Engineer: The target is a universal stress protein from Dyella, with this sequence: MANRLLVLYDGSADTRRAVEEALELAAEVHASLFVLAIRLEEEAVSAVEVGERLTQDLVGFAHQGTPLGVDVDASYLDAPTPDLLQQILLAHGIDRIIMGRPEGGASRTNTLLLKALHDDCSIPITVVG

The starting minibinder is: SEEEKKEIYRELFLQYMTLNQELLEAKEEGDEEKIKEIESLLSIYRKILSKGNNVFPVFLRYTGNKWREV

Structure prediction before any mutation:
Amino acid sequence: MANRLLVLYDGSADTRRAVEEALELAAEVHASLFVLAIRLEEEAVSAVEVGERLTQDLVGFAHQGTPLGVDVDASYLDAPTPDLLQQILLAHGIDRIIMGRPEGGASRTNTLLLKALHDDCSIPITVVG
Amino acid sequence: SEEEKKEIYRELFLQYMTLNQELLEAKEEGDEEKIKEIESLLSIYRKILSKGNNVFPVFLRYTGNKWREV
Repeated sequence: MANRLLVLYDGSADTRRAVEEALELAAEVHASLFVLAIRLEEEAVSAVEVGERLTQDLVGFAHQGTPLGVDVDASYLDAPTPDLLQQILLAHGIDRIIMGRPEGGASRTNTLLLKALHDDCSIPITVVG
Repeated sequence: SEEEKKEIYRELFLQYMTLNQELLEAKEEGDEEKIKEIESLLSIYRKILSKGNNVFPVFLRYTGNKWREV
């Protein structure tokens, strides 16, 4: 039985929707939700300003969890490697990963996640959206 | 020591996220004076976002209307 779900959040509409759907799913199955905010590297964009926005958004998601009875776990990573992401996934007892369907093309966050999982990580993925 | 640095970073990140919670609440109340005060305080913590996040990842849980280290 799933006890702890994880979703990545990069500030995009696609991942925001994935977090919101993950909150509803966590409520339905009585799991906690780990929202892992990540900054993707981008030229001409302030890393600190992006990090501030992402971490502020984590507060909003945690507040959304309260009326649903969902505990929200949160962390922020600045441009993580696939290896670091895999380390975190394996260390935190994640039972299932929620992945958003990209609307307008390739998702760098989904690519990062799939790279983190491609070898010896067998955590199941549920696609939403 | 490295363990002491990890604990200090964890405490600072917890404080940072607590300030972000207070900011959201001040925005919901429309308290412009409090918003400006909190945004000023948050600027002190900005370097936390680029130092140690990947070296000392911090994991928090939001329960009981508070962030707690897990």

Analyst: All structures and binding outcomes here come from computer models, not measurements.

Engineer: What does Pro57Ile do in the binder's loop?

Analyst: Predicted affinity falls, so the starting design remains the reference. Proline rests against the target's Leu77 and Ile88, while isoleucine keeps Leu77 and trades Ile88 for Leu84. Both side chains are nonpolar, so proline's advantage may lie in its ring, which restrains the backbone.

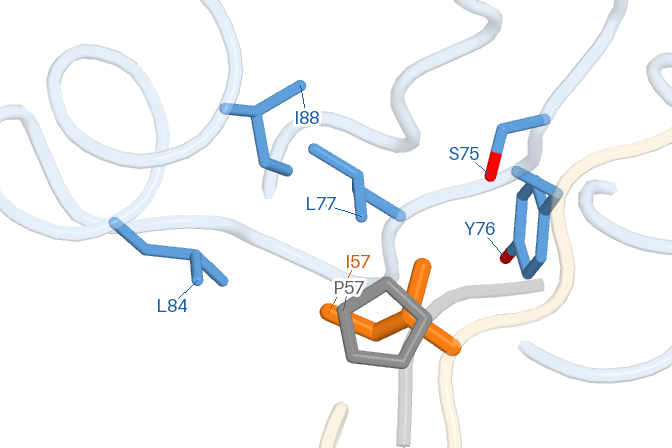
Pro57Ile near the target's Leu77, Leu84 and Ile88, with the old side chain gray, the new one orange and target residues blue. Each close-up shows one of several predicted models, with close polar atoms joined by dashes; the text counts only contacts that most of the models share.

Engineer: And Leu49Phe, in the binder's second helix?

Analyst: It is predicted to improve binding and becomes the reference. Leucine lies against the target's Gly51 and Glu52. Phenylalanine keeps both and also reaches Val48, Thr55 and Tyr76. Glycine has no side chain, so it probably leaves room on the target's helix that a broad ring fills better.

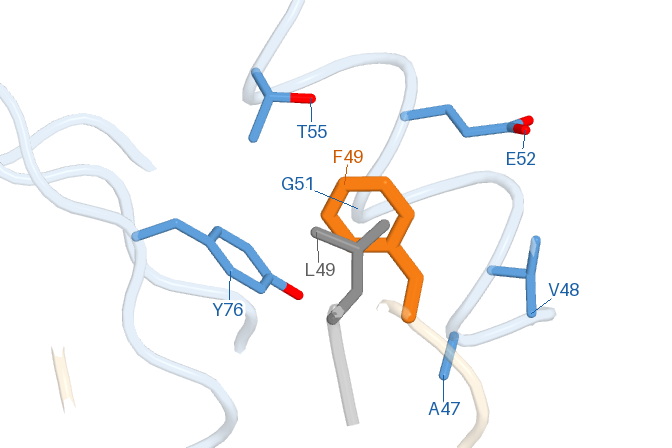
Leu49Phe with the target's Val48, Gly51, Glu52, Thr55 and Tyr76.

Engineer: What about Arg46Leu + Thr63Lys, in the binder's second helix and first strand?

Analyst: The pair comes out ahead in the prediction, and both are carried forward. Leu46 gives up arginine's salt bridge to the target's Glu52, keeps Val48, and adds Gly51 and Tyr76. Lys63 turns threonine's hydrogen bond with the target's Asp71 into a salt bridge. Nonpolar packing and charge pairing could each help, but neither replacement is tested alone.

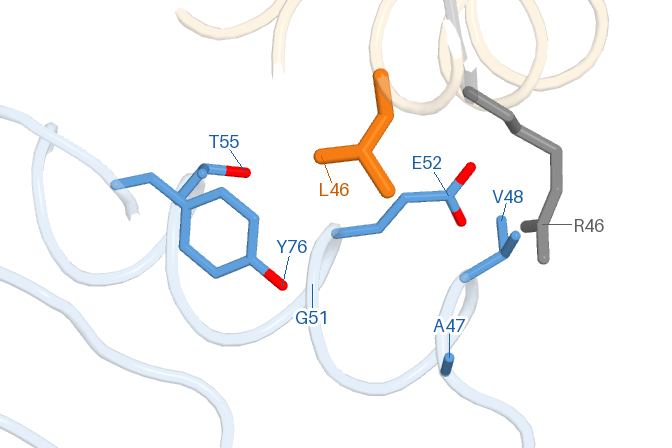
Arg46Leu near the target's Val48, Gly51, Glu52 and Tyr76, with the old binder overlaid on the new pose.

Engineer: How does Met17Leu + Leu24Ile fare in the binder's first helix?

Analyst: Predicted affinity falls sharply. Met17 grazes the target's Thr55, Leu58 and Val59, whereas leucine grazes only Val59. Position 24 meets Val59 either way. The binder also loses hydrogen bonds from Asn20 to the target's Thr55 and from Ser43 to its Glu52. Altered branching may unsettle the helix's fit, though the cost cannot be assigned to either replacement.

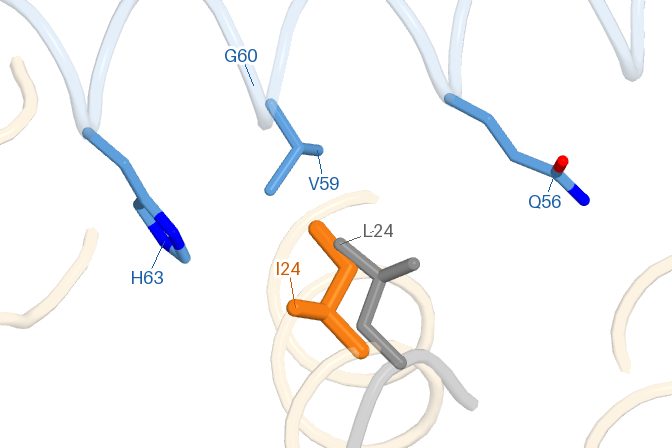
Leu24Ile beside the target's Gln56, Val59 and His63.

Engineer: What happens with Asn20Gln, in the same helix?

Analyst: Predicted affinity rises, making this the new reference. Asparagine hydrogen-bonds to the target's Thr55 and touches Val59. Glutamine leaves Val59 but keeps the Thr55 bond, and adds hydrogen bonds to Gln56 and the backbone of Glu52. The extra methylene seems to put the amide within reach of more polar partners.

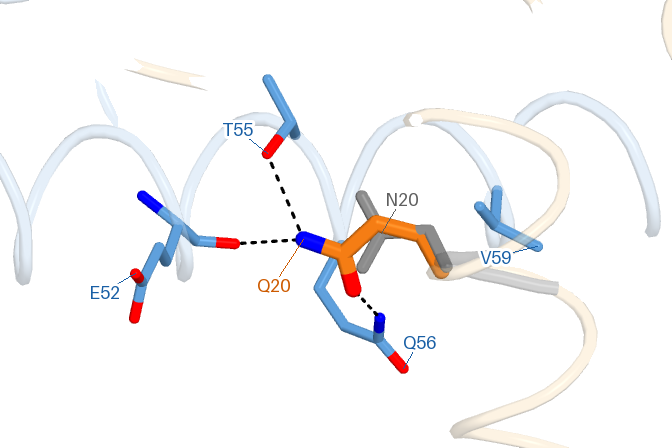
Asn20Gln among the target's Glu52, Thr55, Gln56 and Val59.

Engineer: And Gln21Tyr, next door on the binder?

Analyst: This candidate comes out behind in the prediction. Glutamine only skims the target's Val59 and His63. Tyrosine settles against Val59, but the binder's Gln20 loses a hydrogen bond to the target's Gln56. The ring may disturb its neighbour by more than its own contact is worth.

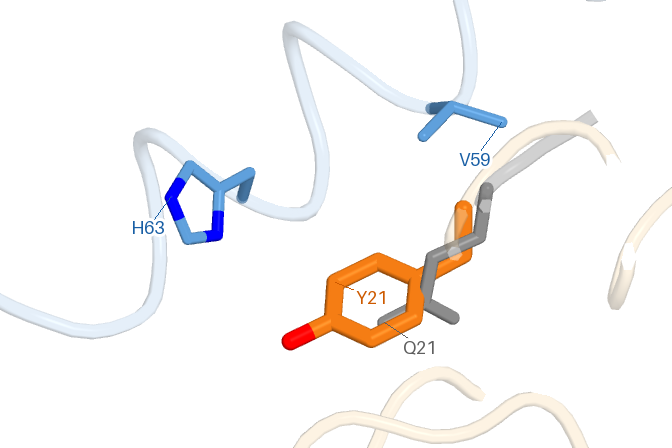
Gln21Tyr near the target's Val59 and His63.

Engineer: What does Tyr62Phe do in the binder's first strand?

Analyst: Predicted affinity is essentially unchanged, and the reference keeps tyrosine. Removing the hydroxyl removes a hydrogen bond to the target's His63. The ring still lies against Ala62 and His63, and the backbone still pairs with Val72, which suggests that those contacts matter more than the hydroxyl.

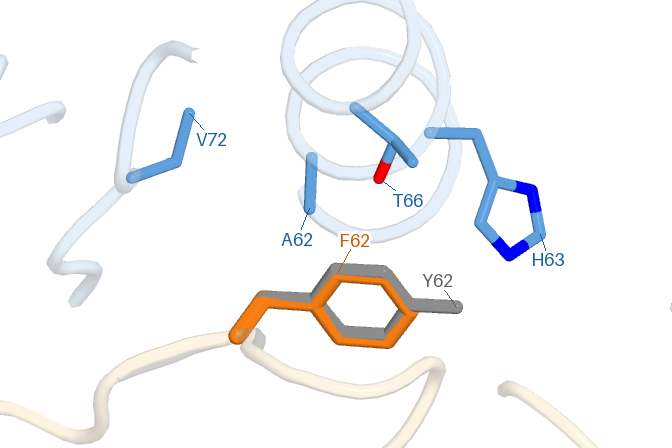
Tyr62Phe with the target's Ala62, His63, Thr66 and Val72.

Engineer: How does Pro57Ile do on the current reference?

Analyst: It is predicted to impair binding severely. Isoleucine keeps proline's contact with the target's Ile88 and adds Leu84. However, the binder's Leu42, Lys47 and Ser50 lose touch with the target's Glu52, Val48 and Tyr76, respectively. Proline is favored in both backgrounds, perhaps because a stiff loop helps position the preceding helix.

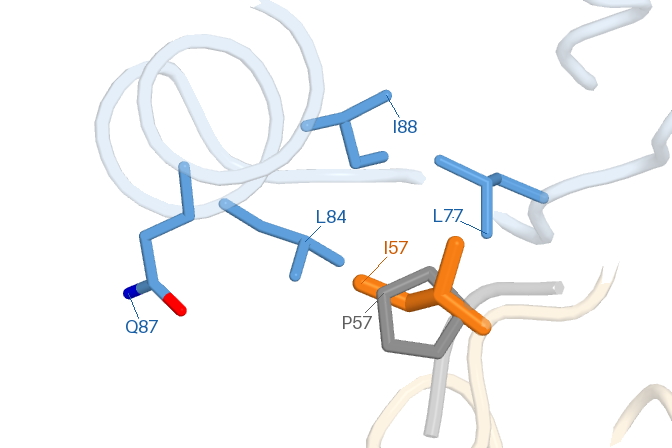
Pro57Ile near the target's Leu77, Leu84, Gln87 and Ile88.

Engineer: What about Leu42Ile, in the binder's second helix?

Analyst: The prediction is about level, so leucine stays. Leucine rests against the target's Glu52, which isoleucine only brushes. In the binder's first helix, Met17 gains contact with the target's Thr55 and Val59, while Gln20 loses its bonds to Glu52 and Thr55. These changes may offset each other.

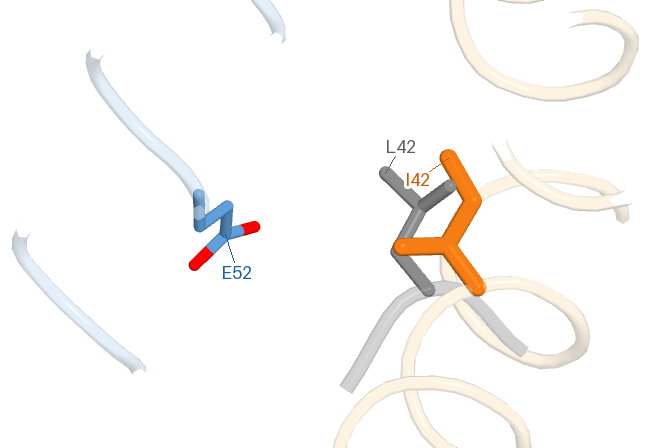
Leu42Ile beside the target's Glu52, with the old binder overlaid on the new pose.

Engineer: And Asn54Lys + Leu60Phe, in the binder's second helix and first strand?

Analyst: Together they come out far behind in the prediction. Asn54 hydrogen-bonds to the backbone of the target's Asp78 and touches Leu84. Lysine loses both interactions, lying against Asp78 and forming a salt bridge with Glu41, but also approaching the like-charged Arg39. Position 60 keeps its backbone bond to the target's Ala74. That makes position 54 the likelier cause, although this pair cannot settle it.

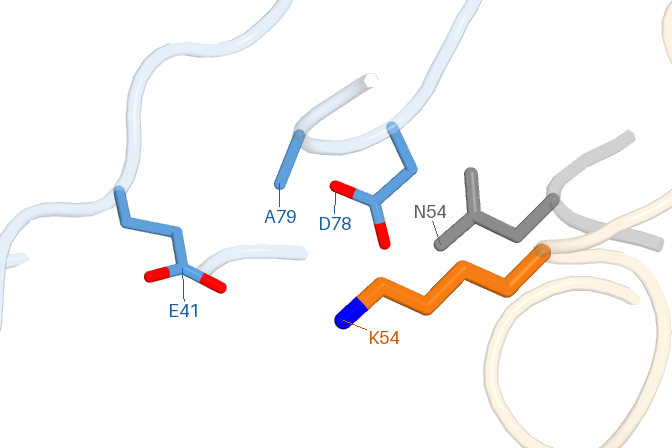
Asn54Lys near the target's Glu41, Asp78 and Ala79, with the old binder overlaid on the new pose.

Engineer: What does Asn54Lys do alone?

Analyst: Predicted affinity again falls steeply, so this replacement is enough to do the damage. Lysine touches the target's Asp78, but the backbone hydrogen bond and the Leu84 contact are gone. A short amide apparently fits here in a way that a long, charged chain cannot, even beside an acidic residue.

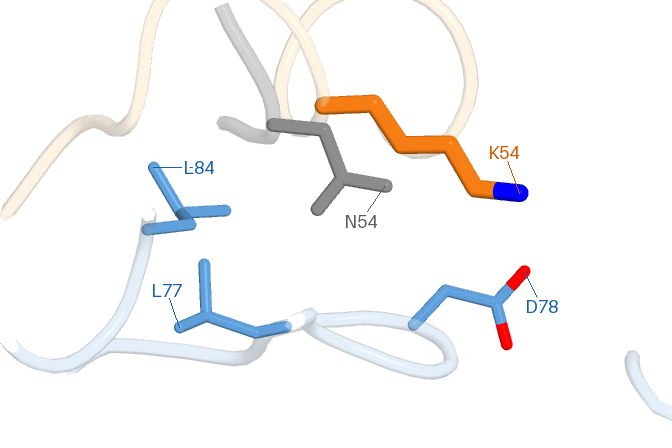
Asn54Lys with the target's Leu77, Asp78 and Leu84.

Engineer: How about Phe13Ser, in the binder's first helix?

Analyst: It is predicted to impair binding greatly. Phenylalanine sits against the target's Ser75, which serine hardly reaches. The binder shifts, its Tyr16 losing the hydrogen bond to the target's Thr55 and its Met17 leaving Leu58. The ring's bulk probably supports the whole arrangement, beyond its direct contact.

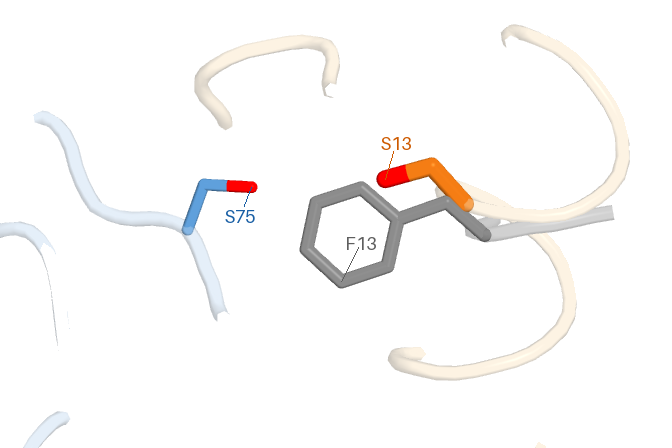
Phe13Ser near the target's Ser75, with the old binder overlaid on the new pose.

Engineer: What happens with Asn54Tyr on the binder?

Analyst: Predicted affinity falls. Tyrosine finds no lasting contact with the target, giving up asparagine's hold on the Asp78 backbone and Leu84. Lysine and tyrosine differ greatly yet lose the same interactions, which supports the idea that this spot needs a compact hydrogen-bonding group.

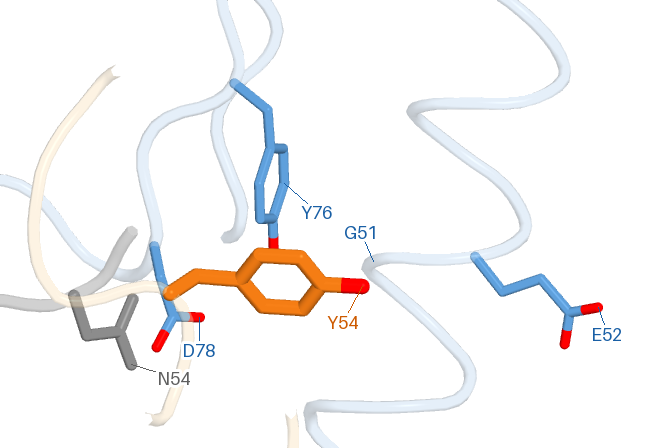
Asn54Tyr with the target's Gly51, Glu52, Tyr76 and Asp78, the old binder overlaid on the new pose.

Engineer: And Lys27Arg, further along the binder's first helix?

Analyst: Predicted affinity holds about steady, and the replacement is not kept. Lysine has no consistent partner on the target, and arginine just grazes Gln56. The position seems too peripheral for an exchange of positive side chains to matter.

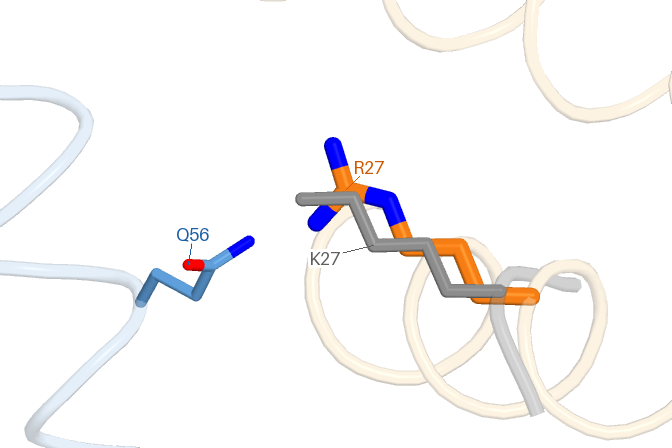
Lys27Arg near the target's Gln56.

Engineer: What does Gln21Asp do in that helix?

Analyst: It comes out even in the prediction, so glutamine stays. Aspartate replaces glancing contacts with the target's Val59 and His63 with a hydrogen bond to His63. A bond at the rim may do little more than replace bonds to water. This position appears to tolerate a small polar group better than tyrosine's ring.

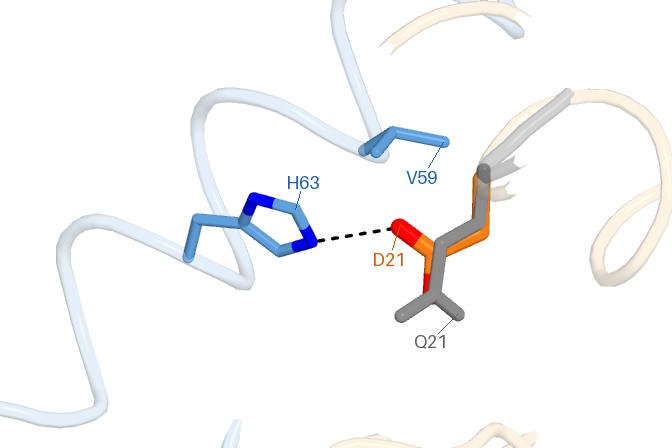
Gln21Asp beside the target's Val59 and His63.

Engineer: How does Leu46Phe fare in the binder's second helix?

Analyst: There is no clear change in predicted affinity, and leucine is retained. Phenylalanine keeps the contacts with the target's Val48, Gly51 and Tyr76 and adds Glu52, while the binder's Leu42 loses Glu52. Leucine may already cover this patch well enough.

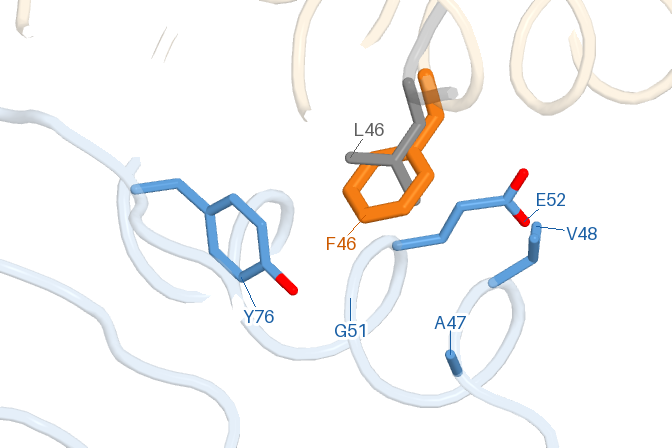
Leu46Phe with the target's Val48, Gly51, Glu52 and Tyr76.

Engineer: What about Val58Phe, in the binder's loop?

Analyst: Predicted binding is much the same, so valine stays. Either residue hydrogen-bonds to the target's Ser75 through its own backbone. The larger side chain finds no target contact, which would explain why it adds nothing.

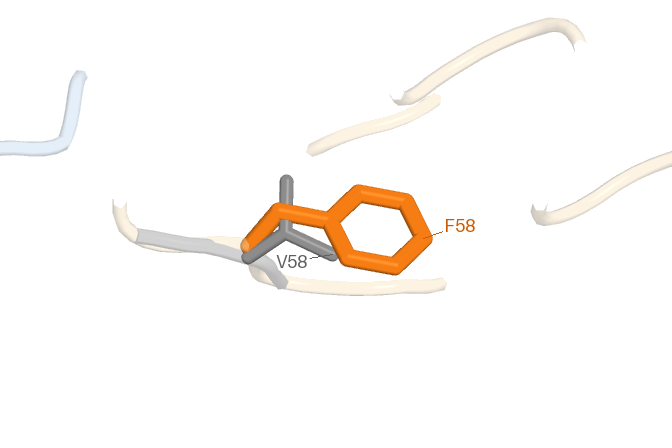
Val58Phe, with no target residue close enough to be drawn.

Engineer: And Val58Ser, at the same position?

Analyst: Predicted affinity falls drastically. Valine supplies the backbone bond to the target's Ser75, but the serine candidate yields no reliable binding arrangement, so contacts cannot explain the loss. Since phenylalanine is tolerated, one possibility is that a nonpolar side chain here supports the binder's own fold.

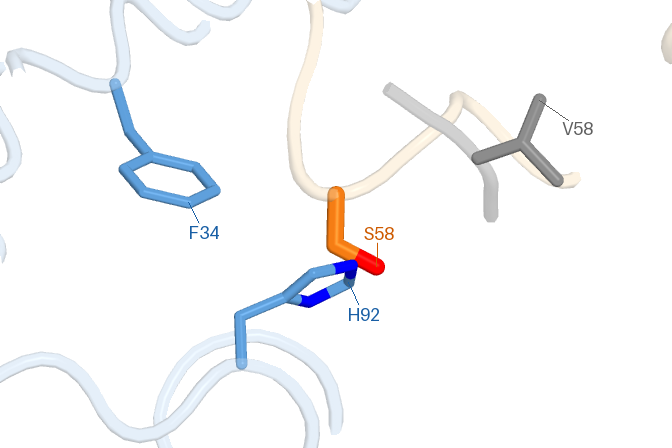
Val58Ser near the target's Phe34 and His92, with the variant overlaid on the earlier design's pose.

Engineer: Which design is best overall?

Analyst: The reference carrying Asn20Gln + Arg46Leu + Leu49Phe + Thr63Lys. It comes out far ahead of the start in the prediction, with a confidently modelled interface.

Its sequence is: SEEEKKEIYRELFLQYMTLQQELLEAKEEGDEEKIKEIESLLSIYLKIFSKGNNVFPVFLRYKGNKWREV

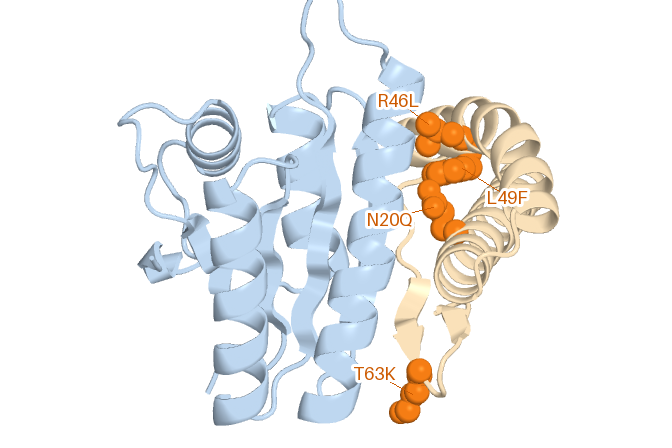
The final complex, with the target pale blue, the binder pale orange and side chains that differ from the start as orange spheres.

Engineer: What does this target want from a binder?

Analyst: The predictions favor nonpolar cover around the target's Val48, Gly51 and Tyr76, with phenylalanine at binder position 49 and leucine or phenylalanine at 46. They also favor glutamine at 20, long enough to bond with the target's Glu52, Thr55 and Gln56, a bulky ring at 13, and asparagine at 54 for the Asp78 backbone.

Along the target's strand, binder residues 58, 60 and 62 make backbone hydrogen bonds to Ser75, Ala74 and Val72. The favored side chains there are proline at 57, something nonpolar at 58 and an aromatic ring at 62. The binder's Phe59 and Trp67 add packing, and Arg61 pairs with the target's Asp71 and Asp73, though none of these is varied. Lys63 makes no steady contact in the final model, so its value is uncertain.

The predictions argue against serine at binder positions 13 or 58, lysine or tyrosine at 54, isoleucine at 57, tyrosine at 21, and Met17Leu + Leu24Ile together. They favor preserving the hydrogen bonds and supporting side chains at the heart of the interface over adding contacts at its rim.